Researcher: The target is YecD, an isochorismatase family protein, and the binder is a nanobody.

Target sequence: MEIAENAALIVVDVQEGFEDEAYWGPRNNPEADRNIAGLIDAWQSSGRPVVFVRHDSPKPDSPLRVGQPGNGFKGYVEERRGKGDGPGLLLTKSVNSAFYGTPDLKEWLDRSGIRQLVVAGIQTNMCVETTARMGGNLGYEVFVPLDATHTFDLAGPWGWTLGADELARATAVSLHGGGFAKVVSSAELIAAAE

Starting nanobody: QVQLQESGGGLVQAGGSLRLSCAASGRTSSINAMGWFRQAPGTEREFVAAIWVGNGRAYYADSVKGRFTISIDKAKNTVYLQMNSLKPEDTAVYYCAANEGGYWGARGNYWGQGTQVTVSS

Predicted structure:
């Protein structure tokens, strides 16, 4: 696995509002925060670009809405913003794909000559999946470190309820098997970025 | 339209047990999850426990884990909260809640009127 010197890390929606257990219910992957922090550290220490994505939920009852503490980045993300010698970008969005946020992510990536993306964050099967899938559709080489993502249980139609691990596996199979992204571990990416 | 009716509250000494029940009636086929919240005077309503109707998986607040057990009787559309090793801090009005959405939200879909639980020293 080769990671370009300008491969961008896209840190999707790592926000305090996802700690609201009463709203979200059970989450998976207790190691996600440590793995996300490790990716940020590796990208910043090697001078690679990092894009921090904040979701500004349009739903009035969402713990991710603007104007309250849940909208803020988690502490370990916030303390790392602006570090390292590489390019940085703060992007905001109100839909699942970071490609439909502000500023225009595709334009920023292309102007910077960036062709490789690493997409990590929250939720595995929502904003992470949508952004990774769209990155693949737009012709970028996309990596998803599944262990640097997490999600929650989700109820669907007809009484179907899937656990967070089941949803994460479905996302991994769809992205990887469908040819949209390479699903990997965060440790593999960190080693390749050295 | 879903109606929720709690029962089983009361006064109990610290270390004691109570079992709360919540019966759901009306259009219950749309309910994905049921659970319990509680509110002490001067505080915000807090999550206690929830159970997914579809797979029976339960989830608990840290403050009650190991002491409380939630269960569901799907045939009766009734959820139970078995509360053991009760503490004075458990004193609150306990509300049953039912959720039709994908996630368990604070503005949930349906709420009972509440049942008082009082734990004396």
């Amino acid at each position: 696995m080769e990671i370009a010197e300008n491969a961008a890390l896209i840190v999707v929606d790592v926000q305090e509002g996802f700690e609201d257990e009463a709203y979200w219910g059970p989450r998976n992957n207790p190691e996600a925060d440590r793995n996300i922090a490790g990716l940020i550290d590796a990208w910043q220490s090697s001078g690679r670009p990092v894009v921090f994505v904040r979701h500004d939920s349009p739903k009035p009852d969402s713990p991710l809405r603007v104007g309250q503490p849940g909208n803020g980045f988690k502490g370990y993300v916030e303390e790392r913003r602006g570090k390292g010698d590489g390019p940085g970008l703060l992007l905001t969005k109100s839909v699942n794909s970071a490609f439909y946020g502000t500023p225009d992510l595709k334009e920023w990536l292309d102007r910077s000559g960036i062709r490789q993306l690493v997409v990590a964050g929250i939720q595995t099967n929502m904003c992470v999946e949508t952004t990774a899938r769209m990155g693949g559709n737009l012709g970028y080489e996309v990596f998803v470190p599944l262990d640097a993502t997490h999600t929650f249980d989700l109820a669907g139609p007809w009484g179907w309820t899937l656990g967070a691990d089941e949803l994460a596996r479905a996302t991994a199979v769809s992205l990887h098997g469908g040819g949209f992204a390479k699903v990997v571990s965060s440790a593999e990416l960190i080693a390749a970025a050295e | 339209q879903v109606q929720l009716q709690e029962s089983g509250g009361g006064l109990v000494q610290a270390g004691g047990s109570l079992r709360l029940s919540c019966a759901a009636s009306g259009r219950t086929s749309s309910i994905n999850a049921m659970g319990w919240f509680r509110q002490a005077p001067g505080t915000e309503r807090e999550f206690v426990a929830a159970i997914w109707v579809g797979n029976g998986r339960a989830y608990y607040a840290d403050s009650v884990k190991g002491r409380f057990t939630i269960s569901i009787d799907k045939a009766k559309n009734t959820v139970y909260l078995q509360m053991n090793s009760l503490k004075p801090e458990d004193t609150a009005v306990y509300y049953c809640a039912a959720n039709e959405g994908g996630y368990w939200g604070a503005r949930g879909n349906y709420w009972g009127q509440g049942t008082q639980v009082t734990v004396s020293s």

What is the site like?

Modeller: It includes a helical stretch of YecD from Glu21 to Trp24, strand residues such as Leu154, Ala155 and Thr161, and loops carrying Pro26, Asp61, Gln123 and Asp153. Every structure and outcome here is computed, and none is measured in an assay. Numbering runs sequentially along each chain, without an antibody scheme.

Researcher: Taking the starting nanobody as the reference, what does R107P in CDR3 do?

Modeller: It underperforms in silico. The binder's Arg107 lies against the target's Asp61 and forms a salt bridge with it. Proline keeps the contact but has no charge and stiffens the loop, either of which could explain the loss.

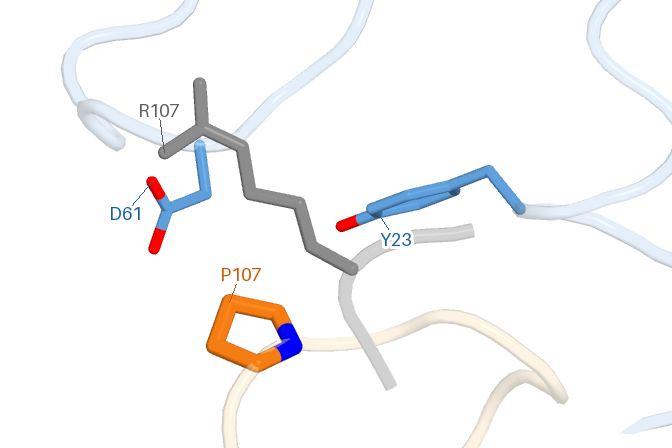
R107P near the target's Tyr23 and Asp61, with the old binder laid onto the new pose, the old side chain gray, the new one orange and target residues blue. Throughout, dashed lines are the polar contacts of just the one model drawn; the description keeps to bonds found in a majority of the models.

Researcher: What about R57Y in CDR2 with Y103V in CDR3?

Modeller: That variant is expected to reduce affinity greatly. In the reference, the binder's Arg57 forms a salt bridge with the target's Asp153, while its Tyr103 rests against Trp24, Gln123 and Leu154 and hydrogen-bonds to Gln123. Tyrosine lacks arginine's charge, and valine lacks tyrosine's reach and hydroxyl. No reliable pose emerges, and the blame can't be divided between the swaps.

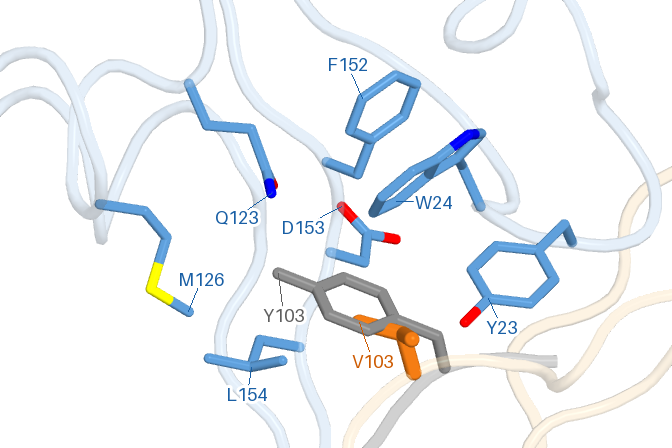
Y103V with the target's Trp24, Gln123, Leu154 and their neighbours.

Researcher: And W52M in CDR2 with G102K in CDR3?

Modeller: Predicted affinity is about unchanged. The binder's Trp52 covers the target's Asp153, Ala155 and Thr161 and hydrogen-bonds to Asp153, whereas methionine only grazes Ala155 and Thr161. Lys102 keeps glycine's backbone hydrogen bond to Ala155 and adds contact with Leu154, though it nears the target's similarly charged Lys59. The binder's Arg57 also settles against Pro26 and Asp153. Gains and losses may cancel, and the reference stays.

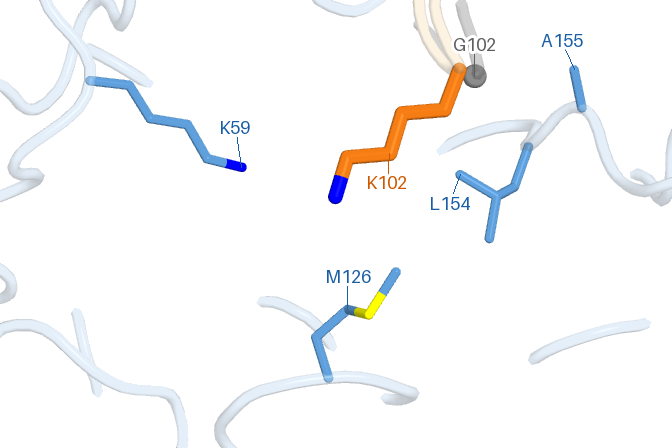
G102K with the target's Lys59, Met126, Leu154 and Ala155.

Researcher: How does R57H with Y103L fare?

Modeller: It underperforms by a wide margin in silico, and cannot be placed on the target with any certainty. Histidine is short and mostly neutral, so it probably can't replace the salt bridge to the target's Asp153. Leucine is hydrophobic but has no hydroxyl to offer Gln123.

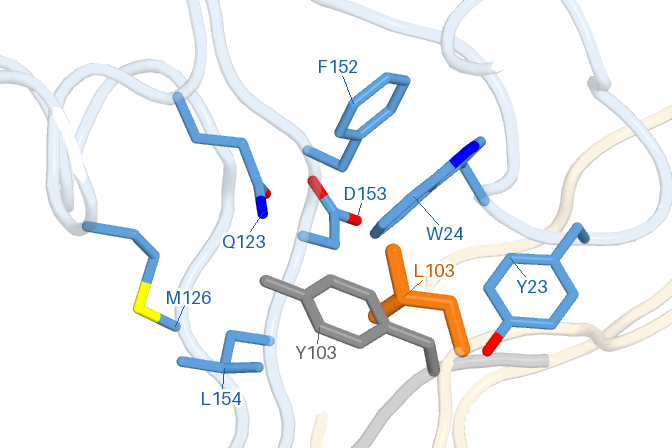
Y103L with the target's Trp24, Gln123, Leu154 and surrounding residues.

Researcher: What happens with N55Y in CDR2?

Modeller: This swap is expected to reduce affinity. The binder's Asn55 touches the target's Thr161. Tyrosine keeps that and reaches Gly163, and the binder's Arg57 gains contact with Asp153. These added contacts don't explain the decline.

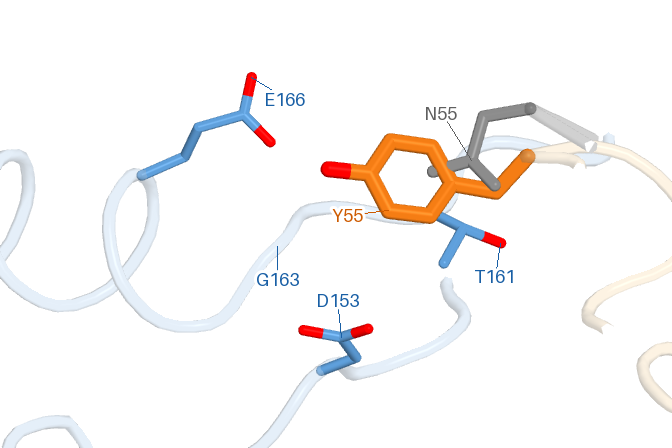
N55Y with the target's Asp153, Thr161, Gly163 and Glu166.

Researcher: Take Y103G with W104Y, both in CDR3.

Modeller: Together they underperform severely in silico, leaving the pose uncertain. Glycine removes the whole side chain that meets the target's Trp24, Gln123 and Leu154. The binder's Trp104 only brushes Ala22, Tyr23 and Trp24, so losing Tyr103 seems the likelier cause, though this variant doesn't isolate it.

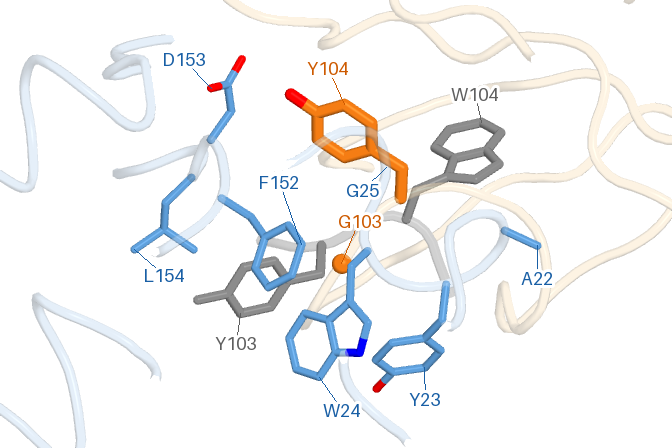
Y103G and W104Y with target residues including Ala22, Tyr23, Trp24 and Leu154.

Researcher: What does G102A do?

Modeller: It outperforms the reference in silico and takes its place. Both glycine and alanine at this binder position make a backbone hydrogen bond with the target's Ala155, so the contacts don't explain the gain. Alanine allows fewer backbone conformations and might steady CDR3.

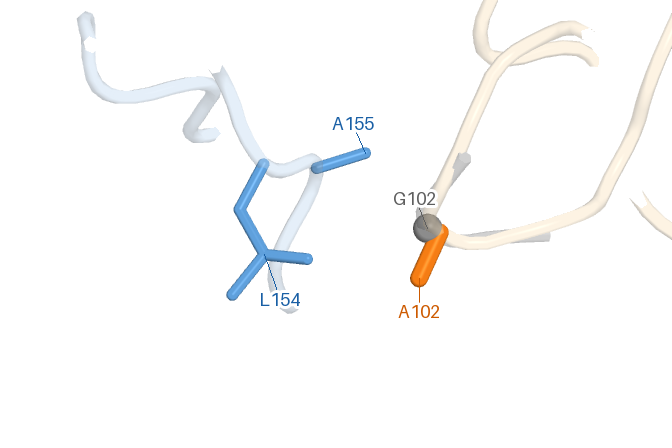
G102A beside the target's Leu154 and Ala155.

Researcher: With Ala102 in place, what about Y59W in CDR2 and R107Y in CDR3?

Modeller: The pair is expected to enhance affinity greatly, and this variant becomes the reference. In the Ala102 design, the binder's Tyr59 rests on the target's Pro26, and Arg107 now only skims Asp61. Trp59 spreads over Gly25 and Pro26 and hydrogen-bonds to the backbone of Glu21 and Ala22, while Tyr107 lies against Pro60 and Asp61.

Elsewhere in the binder, Asn55 gains a hydrogen bond to the target's Asp153 as Trp52 loses its own, Arg57 meets Pro26, and Asp62 comes near the target's likewise negative Glu21. Aromatic rings often sit well against proline, which could favor both swaps, but neither can be credited alone.

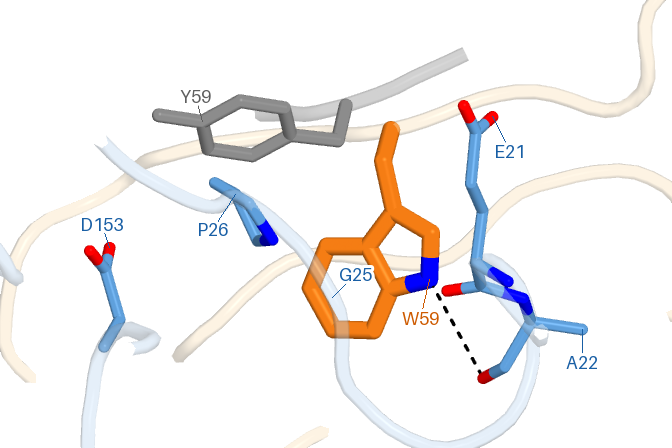
Y59W with the target's Glu21, Ala22, Gly25, Pro26 and Asp153.

Researcher: How does Y103D with G105P in CDR3 compare with that reference?

Modeller: A large reduction in affinity is expected. The binder's Tyr103 now nestles among the target's Tyr23, Trp24 and Leu154, still hydrogen-bonded to Gln123. Aspartate, short and charged, hardly reaches Tyr23. Proline touches Tyr23 but loses the backbone hydrogen bond that Gly105 makes with it, plausibly because proline has no amide hydrogen.

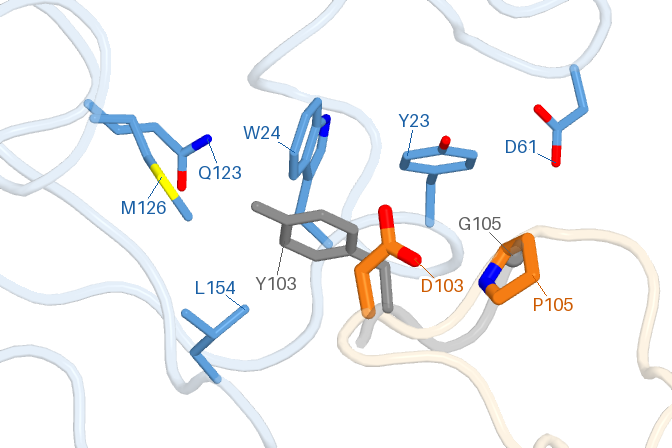
Y103D and G105P with target residues including Tyr23, Trp24, Gln123 and Leu154.

Researcher: And N32D in CDR1 with W104Y?

Modeller: In silico it underperforms heavily, with no dependable pose. In the reference, the binder's Asn32 sits against the target's Ala155, and Trp104 makes a backbone hydrogen bond with Tyr23. A negative charge may be unwelcome beside nonpolar Ala155, or the smaller ring may reshape CDR3. Either swap could be responsible.

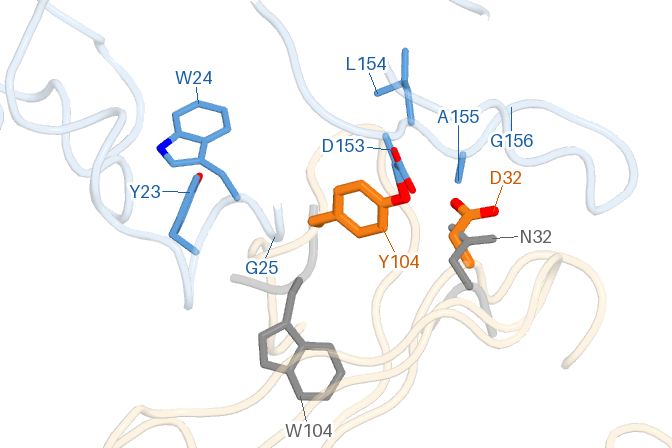
W104Y and N32D with target residues including Tyr23, Trp24, Asp153 and Ala155.

Researcher: What about W104R on its own?

Modeller: Affinity is expected to fall. Arginine forms a salt bridge with the target's Asp61 but gives up the backbone hydrogen bond to Tyr23. The binder's Trp59 gains contact with Glu21, Tyr103 reaches Met126, and Ala106 bonds to the backbone of Ala22. However, Asn55 loses its bond to Asp153 and Trp59 its bond to Ala22. The new contacts apparently don't repay those losses.

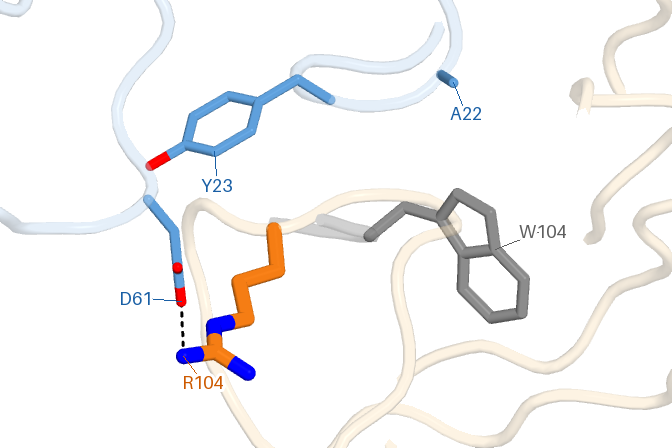
W104R with the target's Ala22, Tyr23 and Asp61.

Researcher: How does R57N with G105A do?

Modeller: The variant underperforms the reference in silico. The binder's Asn57 hydrogen-bonds to the target's Asp153, but arginine's salt bridge and its contact with Pro26 are gone. Ala105 touches Tyr23 without glycine's backbone bond, and Trp59 adds contact with Glu21. Each swap gives up a polar interaction, so both may contribute.

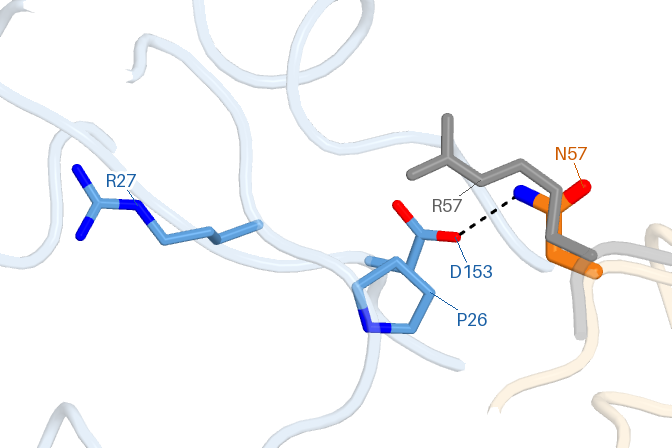
R57N with the target's Pro26, Arg27 and Asp153.

Researcher: What does G54W in CDR2 do?

Modeller: It is expected to reduce affinity. The binder's Gly54 is only just in reach of the target's Gly159 and Thr161, whereas tryptophan presses against both and Trp160. The binder's Trp52 regains its bond to Asp153, Asn55 switches from Asp153 to the backbone of Thr161, and Trp104 meets Ala22, but Trp59 loses its bond to Ala22. The bulky ring may push CDR2 out of a more favorable arrangement.

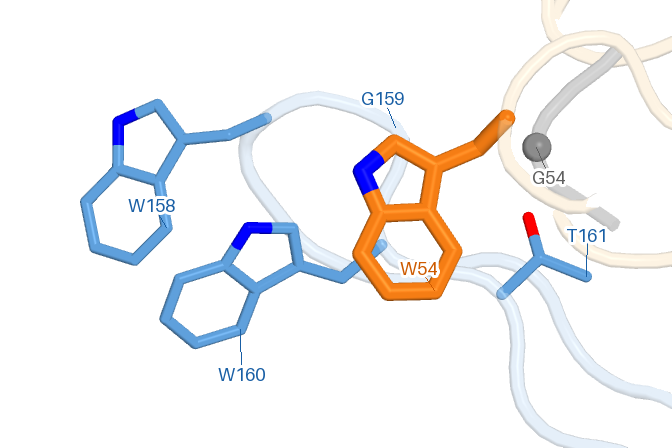
G54W with the target's Trp158, Gly159, Trp160 and Thr161.

Researcher: And A102G with G105R?

Modeller: That combination underperforms in silico. The binder's Ala102 by now only grazes the target's Leu154 and Ala155, and glycine restores the backbone bond to Ala155. Arg105 keeps the backbone bond to Tyr23 and also leans against it. The binder's Trp104 gains contact and a hydrogen bond with Ala22, Trp59 touches Glu21, and Asp62 moves clear of Glu21. Against that, Asn55 loses its bond to Asp153 and Trp59 its bond to Ala22. Undoing the earlier gain from alanine may be part of the cost.

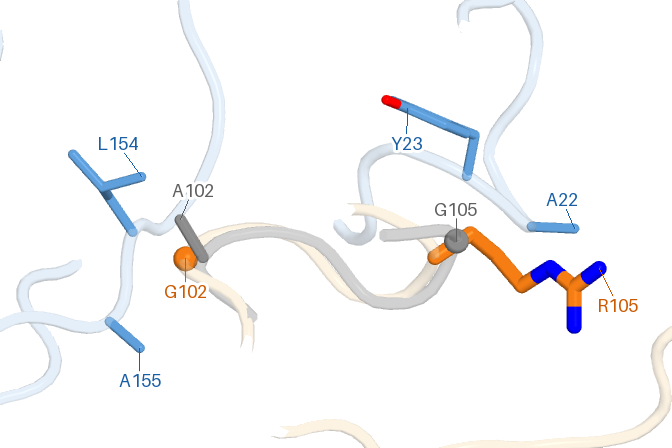
G105R and A102G with the target's Ala22, Tyr23, Leu154 and Ala155.

Researcher: What about R57K with Y103K?

Modeller: Affinity is expected to drop sharply. The binder's Lys57 keeps both the salt bridge to the target's Asp153 and the contact with Pro26. Lys103 holds on to Trp24 but loses Tyr23, Leu154 and the hydrogen bond to Gln123, and it brings a positive charge near the target's Lys59. The bonds from the binder's Asn55 to Asp153 and Trp59 to Ala22 also go. The contacts point to position 103, though the swaps aren't separated.

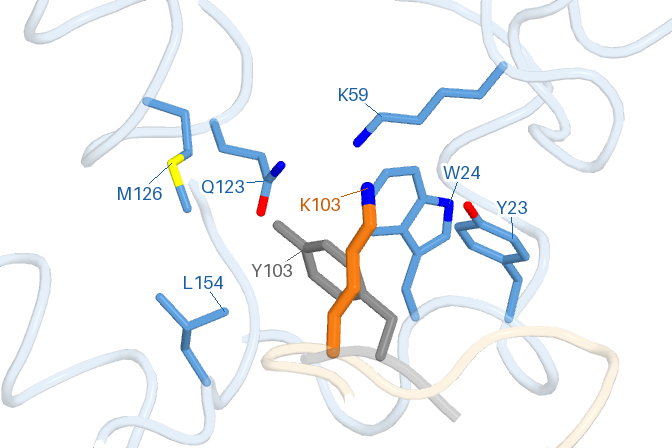
Y103K with target residues including Tyr23, Trp24, Lys59, Gln123 and Leu154.

Researcher: Which design is best overall?

Modeller: The one carrying G102A, Y59W and R107Y. It far outperforms the starting nanobody in silico, and its interface is predicted with confidence.

Final nanobody: QVQLQESGGGLVQAGGSLRLSCAASGRTSSINAMGWFRQAPGTEREFVAAIWVGNGRAWYADSVKGRFTISIDKAKNTVYLQMNSLKPEDTAVYYCAANEGAYWGAYGNYWGQGTQVTVSS

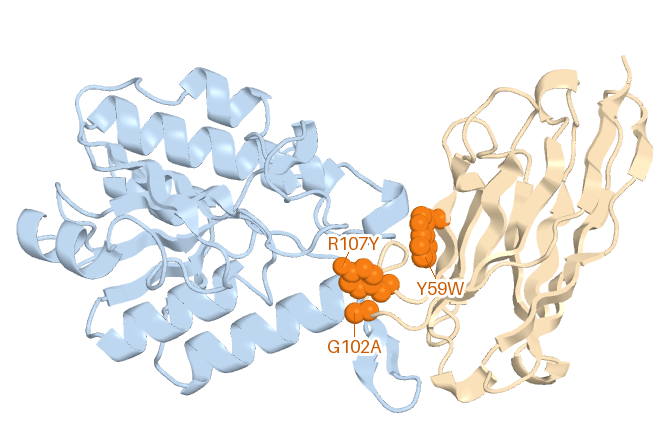
The whole final complex, with the target pale blue, the binder pale orange and side chains that differ from the start as orange spheres.

Researcher: So what does this target want from a binder?

Modeller: In CDR3, the predictions favor tyrosine at 103, with its ring among the target's Tyr23, Trp24 and Leu154 and a hydrogen bond to Gln123. Every variant replacing it fares far worse, although each carries a second swap. They also favor alanine over glycine at 102, and keeping Trp104 and Gly105, whose backbones bond to the target's Tyr23.

In CDR2, they favor a long, positive side chain at 57 and a small polar one at 55, both facing the target's Asp153. Trp59 and Tyr107 are favored as a pair, with their rings against the target's Pro26 and Pro60. The binder's Asn32 and Trp52 touch Ala155 and framework Phe47 touches Ala22, but their individual worth is unresolved.

The predictions argue against bulky aromatics at binder positions 54 and 55, proline at 107, arginine at 104, and small, aliphatic or charged residues at 103. Added contact alone is a poor guide, since several variants gain contacts and are still expected to reduce affinity.